# Reading a minibinder interface on a DUF4911 protein

The target was a DUF4911 domain-containing protein from the Bacteroidota/Chlorobiota group: MTDQPEYEYSPLTRTLTEGGRSIEVYIFREKGAKTWFLEVVDDHDHSSVWEESFTSDAQALGMVQRIIREEGFVAFLGPGPDDEEEVTK

The starting binder had 86 residues: SNIVRLPREELKELVKEIVYFAKKNGLIDEKFAEEVYKLVNKGRYIHALIKLKRKLSKKEAKEQLKYAPNEKLRHLYMILARQVFR

Structure prediction before any mutation:
């Protein structure tokens, strides 16, 4: 049985903050891979996971920055306690 | 579409169910399951899914999709499978 290769994080992996909220931008790949996976996790444990990989880690970070610029930081924020008023249950 | 958004608890549950059934069906051994649980304990659920996906064959991976608790997680797992098997 063959062990799986380890994964590595890009040095561009980082925390971004705005208005008292924060997101963790995780940029990672299998060691030796040519492309990067991207996951963003907000401070309420909500994930945004891209369906595609990126040819460079700079492009992955640029995608996050572009979405913040075009849609706002809120694009990555999940429901907090006060944001759940529209949830039906 | 291009981005799947979900609570991380759902990712955690998906990983745990896949590990349980893969062990039960003899597809992974105890040592491999322990390595996956190390990732779960660090909150690295996407890494855990990729590690599981690389261990299982394409047919086995498809069978594990029935354990996904919802359609978003099944879709996410299929996306990750494409990336791993390229």
């Amino acid at each position: 049985m063959t062990d799986q290769p380890e994964y590595e994080y890009s040095p561009l992996t980082r925390t971004l903050t705005e208005g008292g909220r924060s997101i963790e931008v995780y940029i990672f790949r299998e060691k030796g891979a040519k492309t990067w996976f991207l996951e963003v996790v907000d401070d309420h444990d909500h994930s945004s996971v891209w369906e595609e990989s990126f040819t460079s880690d700079a492009q992955a970070l640029g995608m996050v920055q572009r979405i913040i610029r075009e849609e706002g930081f809120v694009a990555f924020l999940g429901p907090g306690p006060d944001d759940e008023e529209e949830v039906t249950k | 579409s291009n981005i799947v958004r979900l609570p991380r608890e759902e990712l955690k549950e998906l990983v745990k169910e896949i590990v349980y059934f893969a062990k039960k069906n003899g597809l992974i051994d105890e040592k491999f399951a322990e390595e996956v649980y190390k990732l779960v304990n660090k909150g690295r659920y996407i890494h855990a899914l990729i590690k599981l996906k690389r261990k299982l064959s394409k047919k086995e991976a498809k069978e594990q999709l029935k354990y996904a608790p919802n359609e978003k997680l099944r879709h996410l797992y299929m996306i990750l499978a494409r990336q791993v098997f390229r």

The binder's first strand paired with the target strand running from D45 to W50. Its third helix lay against target aromatics Y7, Y9, F28 and F37, and its fifth helix reached target E51. All structures and binding effects here were computed, not measured.

Each candidate was compared with the best design so far, the incumbent. Substitutions always refer to the binder.

## 1. N2→D/P7→V/F32→L

Binder N2 made a backbone hydrogen bond with target E51, P7 rested on target H46, and F32, in the second helix, had no lasting contact. The prediction read as a large loss in affinity.

No reliable pose emerged, and the starting design stayed. Aspartate may have been repelled by target E51 and E52, though the substitutions were not separated.

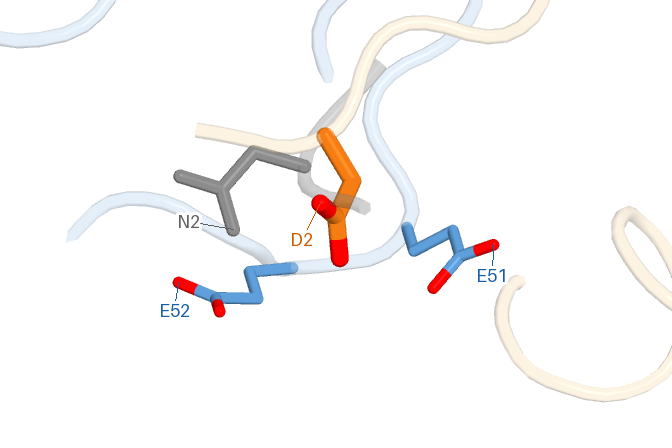
N2→D near target E51 and E52, with the old side chain gray, the new one orange and target residues blue. These views use one predicted model apiece and draw its polar contacts as dashes; a bond that most other predictions lack is treated as absent in the text.

## 2. R8→E/R54→K

Binder R8, in the first helix, formed salt bridges with target E39 and D45; R54, in the third, formed one with target E30. Next to the incumbent, this candidate was predicted to bind far worse.

The model could not place it confidently. Lysine preserved a charge, whereas glutamate reversed one beside two acids, making R8→E the likelier cause.

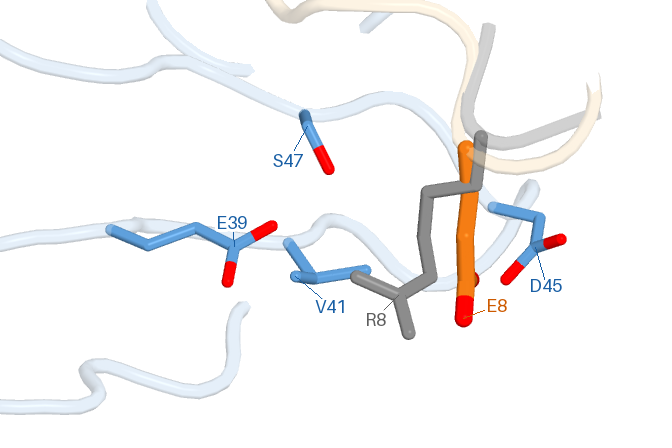
R8→E, laid onto the earlier design's pose, with target E39, V41, D45 and S47.

## 3. F32→Y/Q83→V

Binder F32 lacked a steady partner, while Q83, in the terminal loop, touched target F37 and E52 and hydrogen-bonded to the E51 backbone. Swapping in these residues left predicted binding about the same.

Y32 found no partner either, and V83 kept only target F37, suggesting that the glutamine's polar contacts were dispensable. The incumbent stayed.

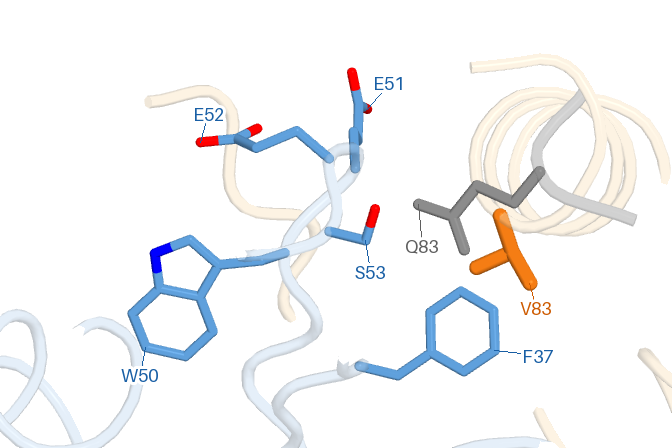
Q83→V with target F37, W50, E51, E52 and S53.

## 4. R8→Y/H47→E

Besides its salt bridges, binder R8 touched target V41 and hydrogen-bonded to S47. Binder H47, in the third helix, lay against target Y7, Y9 and F28. Were the binder to take on both substitutions, the expected result would be a severe loss of binding.

No dependable pose was found. Removing a positive charge from the acidic patch and putting a carboxylate among aromatics were both plausible penalties.

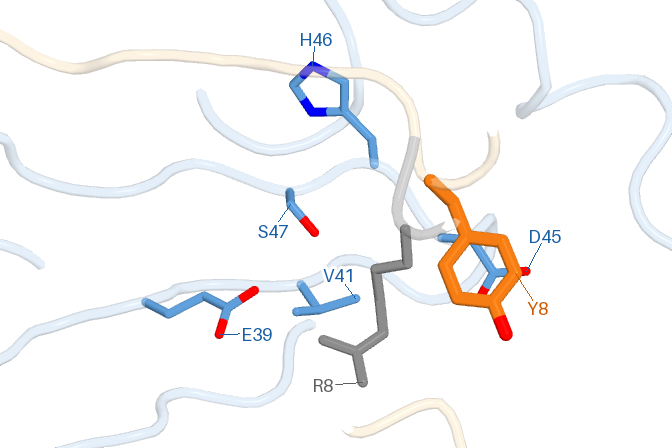
R8→Y with target E39, V41, D45, H46 and S47.

## 5. R5→M/L11→D/K55→R

Binder R5, on the strand, touched target S48 and hydrogen-bonded to the A75 backbone. Binder L11, in the first helix, grazed target E39 and S47; K55, in the third, had no regular partner. The forecast was a steep drop in affinity.

The pose was again uncertain. Methionine could not supply arginine's hydrogen bond, and aspartate may have brought an unwelcome charge near target E39.

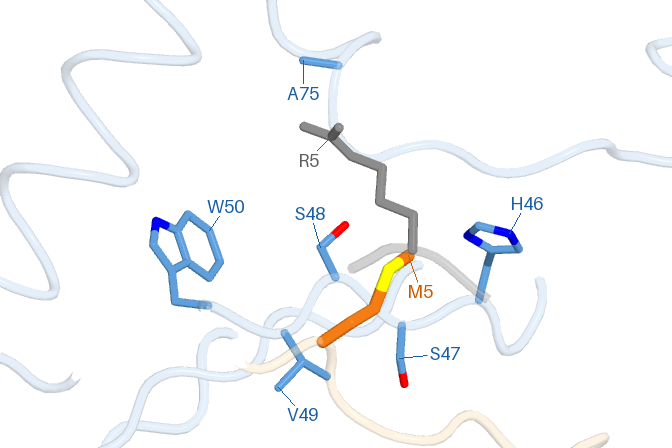
R5→M, overlaid on the earlier design's pose, with target H46 through W50 and A75.

## 6. K51→F/H75→F

Binder K51, in the third helix, only brushed target Y7, and H75, in the fifth, hydrogen-bonded to target E51. Against the incumbent, this candidate was predicted to bind far better, and it took over.

F51 packed against target D3, Q4 and P5, while F75 covered target V49, W50 and E51. Both rings probably buried surface that the polar residues had used poorly, though neither was tested alone. Binder E35 and R54 also gained hydrogen bonds to the target's N-terminal segment, while R8 lost its salt bridge to target D45.

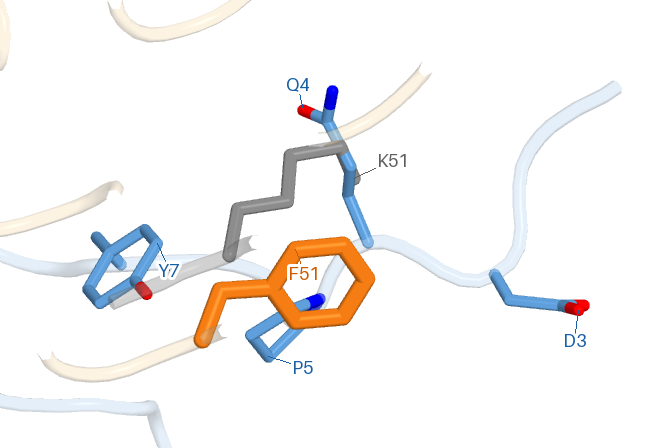
K51→F with target D3, Q4, P5 and Y7.

## 7. E35→Y/H47→I/I79→L

Binder E35, in the second helix, contacted target T2 and Q4; H47 packed on target Y7 and F28 and hydrogen-bonded to Y7 and Y9; I79, in the fifth helix, touched target E51. Introducing the three substitutions gave a weaker predicted binder, which was set aside.

Y35 lay on target Q4 and P5, I47 kept the packing without the hydrogen bonds, and L79 lost target E51. That last loss might have mattered, but the contacts did not settle the cause.

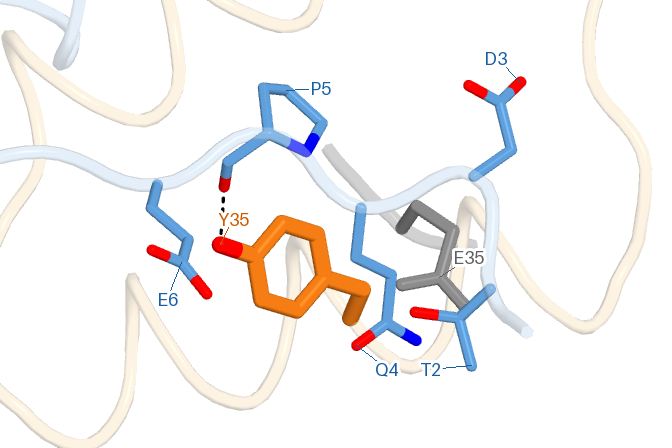
E35→Y with target T2 through E6.

## 8. R5→K/M78→R

Binder R5 hydrogen-bonded to target S48 and the A75 backbone, and M78, in the fifth helix, leaned on target E51. With both substitutions, the modelled result was improved binding, and the candidate became the incumbent.

K5 retained the bond to target A75. R78 kept the packing on target E51 and added a salt bridge, the most apparent explanation, although the two changes were not isolated.

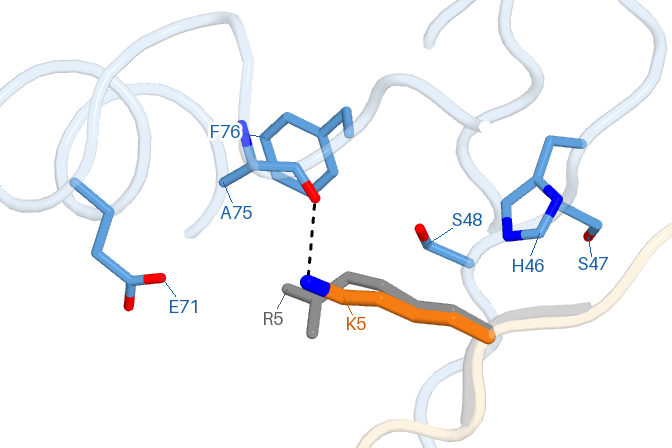
R5→K with target H46, S47, S48, E71, A75 and F76.

## 9. N2→V/H47→I

Binder N2 hydrogen-bonded to target E51 and E52, and H47 sat against target Y7, Y9 and F28. The prediction pointed to a large loss in affinity, so the incumbent remained.

V2 kept the backbone pairing and packing with target E51 but lost the other hydrogen bonds, and I47 let go of target Y9. Shedding polar contacts at both places may have been too costly.

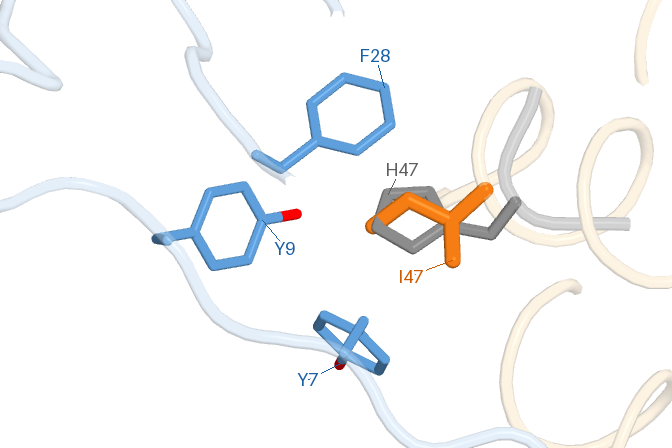
H47→I with target Y7, Y9 and F28.

## 10. L6→I/E35→Y/H47→I

Binder L6 paired with target S47 through its backbone, E35 hydrogen-bonded to target Q4, and H47 still held the target's aromatics. Beside the incumbent, this candidate was predicted to bind better, and all three substitutions were carried forward.

I6 added packing on target S47, and its branched side chain suited a strand. Y35 covered target Q4 and P5 and bonded to the P5 backbone, I47 packed on target Y7 and F28, and binder K5 reached target L77. Candidate 7 had shared two of these substitutions, which suggested that the difference lay in gaining I6, keeping I79 or both. It also shifted suspicion in candidate 9 toward N2→V.

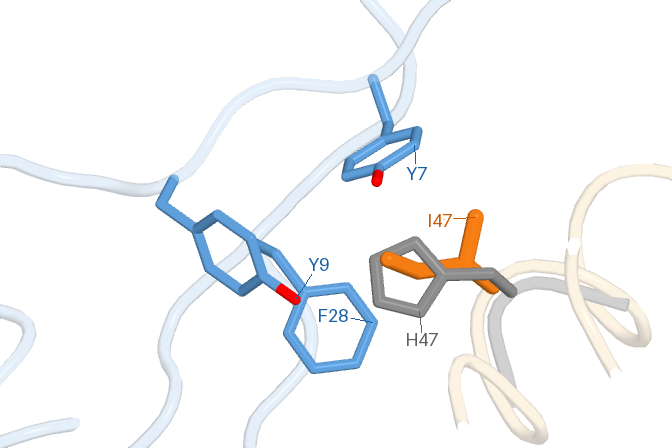
H47→I beside target Y7, Y9 and F28.

## 11. R8→I/I79→V

Binder R8 formed a salt bridge with target E39 and touched V41, D45, H46 and S47; binder I79 rested on target E51. Exchanging them left a much weaker predicted binder, and it was dropped.

V79 still reached target E51, but I8 retained only target D45. Losing arginine's charge and reach was the likelier problem.

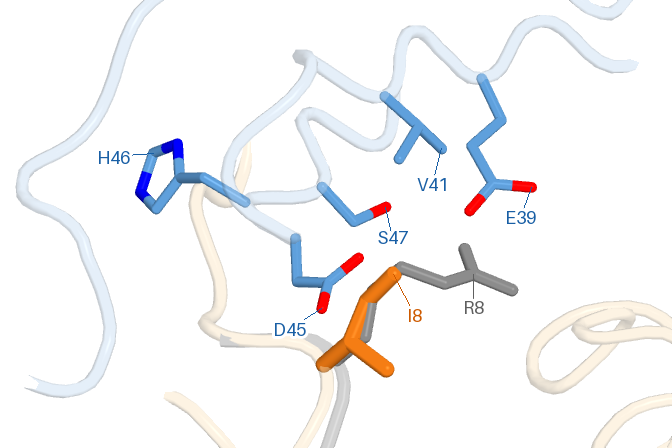
R8→I with target E39, V41, D45, H46 and S47.

## 12. V4→W/I79→D

Binder V4 paired with the target V49 backbone, and I79 touched target E51. Were these substitutions adopted, binding would be expected to fall sharply, and the incumbent was kept.

W4 added packing on target V49, but binder K5 and I6 lost contacts, perhaps because the bulky ring disturbed the strand. D79 made no lasting contact and may have been repelled by target E51.

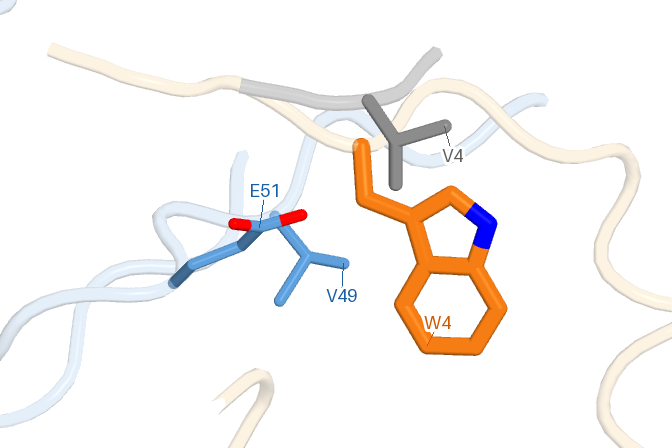
V4→W with target V49 and E51.

## 13. I46→M/I50→L

In the third helix, binder I46 packed on target F28 and V49, and I50 on target F28 and F37. The prediction showed no real difference in affinity, leaving the incumbent in place.

Both replacements kept those partners, with M46 also reaching target E39 and L50 reaching target R29 and E30. This patch seemed to accept hydrophobic residues of similar size without rewarding extra contacts.

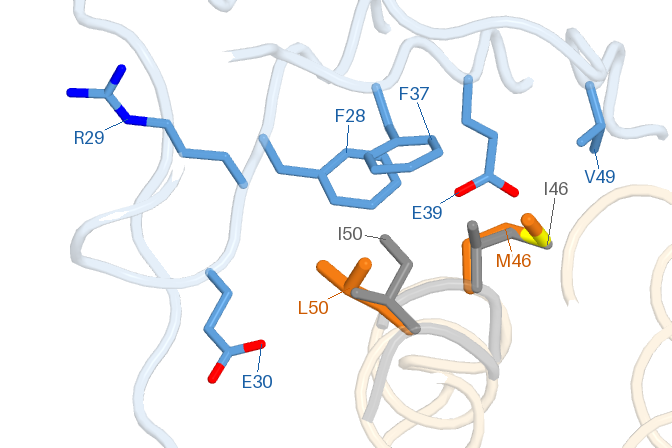
I50→L and I46→M with target F28, R29, E30, F37, E39 and V49.

## 14. K5→R/I50→A/R82→Q

Binder K5 bonded to the target backbone at A75 and L77, I50 lay on target F28 and F37, and R82, in the fifth helix, formed a salt bridge with target E51. Relative to the incumbent, the candidate was predicted to bind worse and was not kept.

R5 lost target L77, A50 no longer reached target F28, and Q82 traded the salt bridge for a hydrogen bond. Each could have contributed.

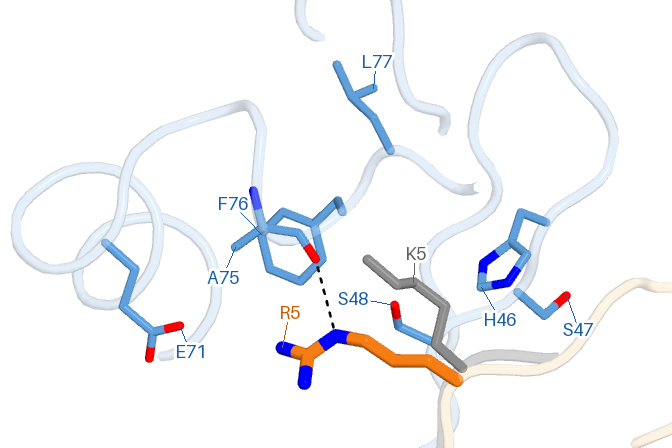
K5→R with target H46, S47, S48, E71, A75, F76 and L77.

## 15. I6→L/R54→N

Binder I6 touched target S47, while R54 formed salt bridges with target D3 and E30. Swapping in leucine and asparagine left an about equally good predicted binder, and the incumbent stood.

L6 kept only the backbone pairing and N54 had no steady contact, but binder K53 picked up target E30, possibly compensating. The result argued against crediting I6 alone for candidate 10.

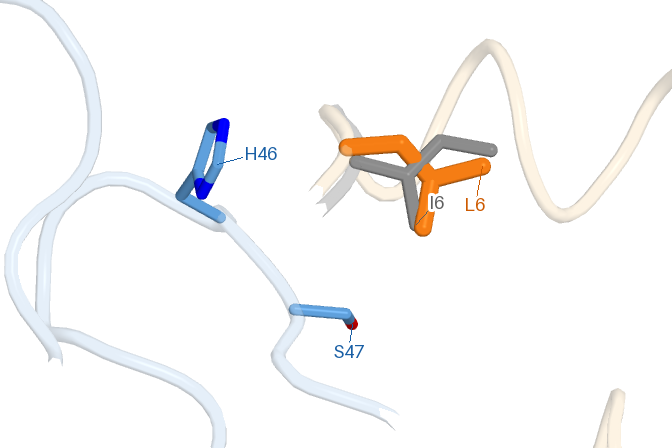
I6→L with target H46 and S47.

## 16. R44→K/R54→S/F75→K

Binder R44, in a loop, hydrogen-bonded to target Y7 and Y9; R54 engaged target D3 and E30; F75 covered target V49, W50 and E51. With these replaced, the expected result was a large loss of binding, and nothing was adopted.

K44 held only target Y9, while S54 and K75 had no stable partners. Since candidate 15 had tolerated losing R54, the missing phenylalanine was a stronger suspect.

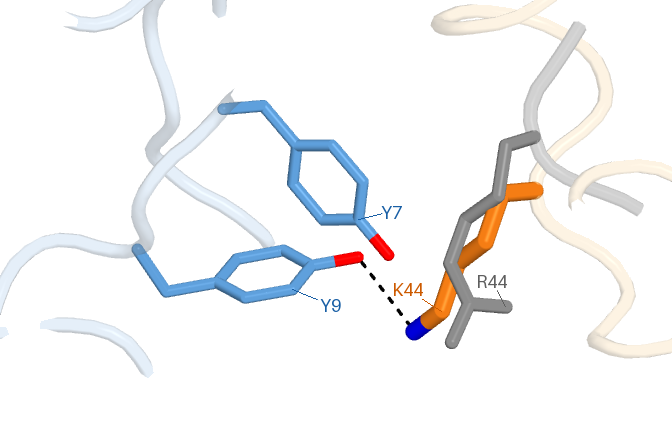
R44→K with target Y7 and Y9.

## 17. R8→G/L11→F/F75→W

Binder R8 held the patch around target E39, L11 skimmed target E39, S47 and V49, and F75 lay across target V49 to E51. The prediction indicated a loss in affinity, so the incumbent stayed.

The pose shifted, with binder V4 pairing with target E51 instead of V49. G8 made only a backbone bond to target S47, F11 packed on target V49, and W75 scarcely reached target E51. The rearrangement made individual effects hard to assign.

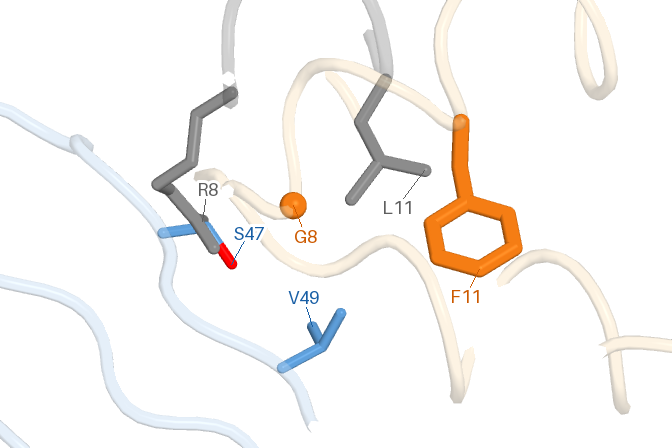
R8→G and L11→F with target S47 and V49, the old binder laid onto the new pose.

## What this target wants

Candidate 10 was best overall, with a confidently modelled interface and far better predicted binding than the start. It carried R5→K/L6→I/E35→Y/H47→I/K51→F/H75→F/M78→R: SNIVKIPREELKELVKEIVYFAKKNGLIDEKFAEYVYKLVNKGRYIIALIFLKRKLSKKEAKEQLKYAPNEKLRFLYRILARQVFR

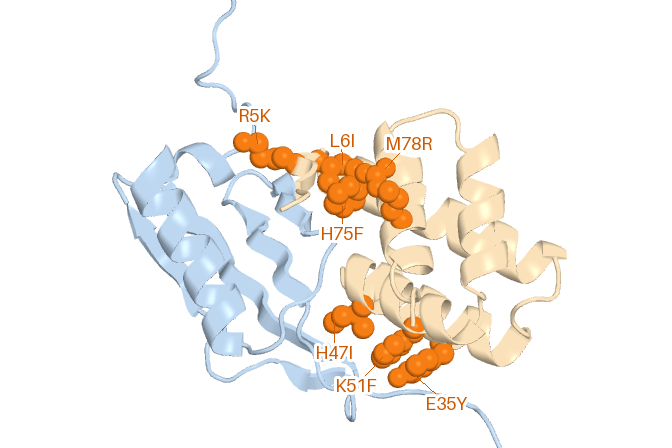
The final complex, with the target pale blue, the binder pale orange and side chains that differ from the start as orange spheres.

The predictions favored a binder strand paired along target D45 to E51, with N2 hydrogen-bonding at one end, K5 reaching the target backbone at A75 and L77, and R8 meeting target E39. Every candidate that replaced R8 fared worse, although each carried other substitutions.

Around that strand, they favored phenylalanine at binder position 75 over target V49 and W50, aromatics at 35 and 51 against target P5, and medium-sized hydrophobic residues at 46, 47 and 50 against target F28 and nearby aromatics. Target E51 was best served by binder R78 and R82, with isoleucine at 79. Binder R54 and Q83 appeared more negotiable.

The predictions discouraged acidic residues facing this acidic target, as well as designs carrying tryptophan at binder position 4, alanine at 50, or lysine or tryptophan at 75. Because substitutions always came in groups, these preferences remained inferences.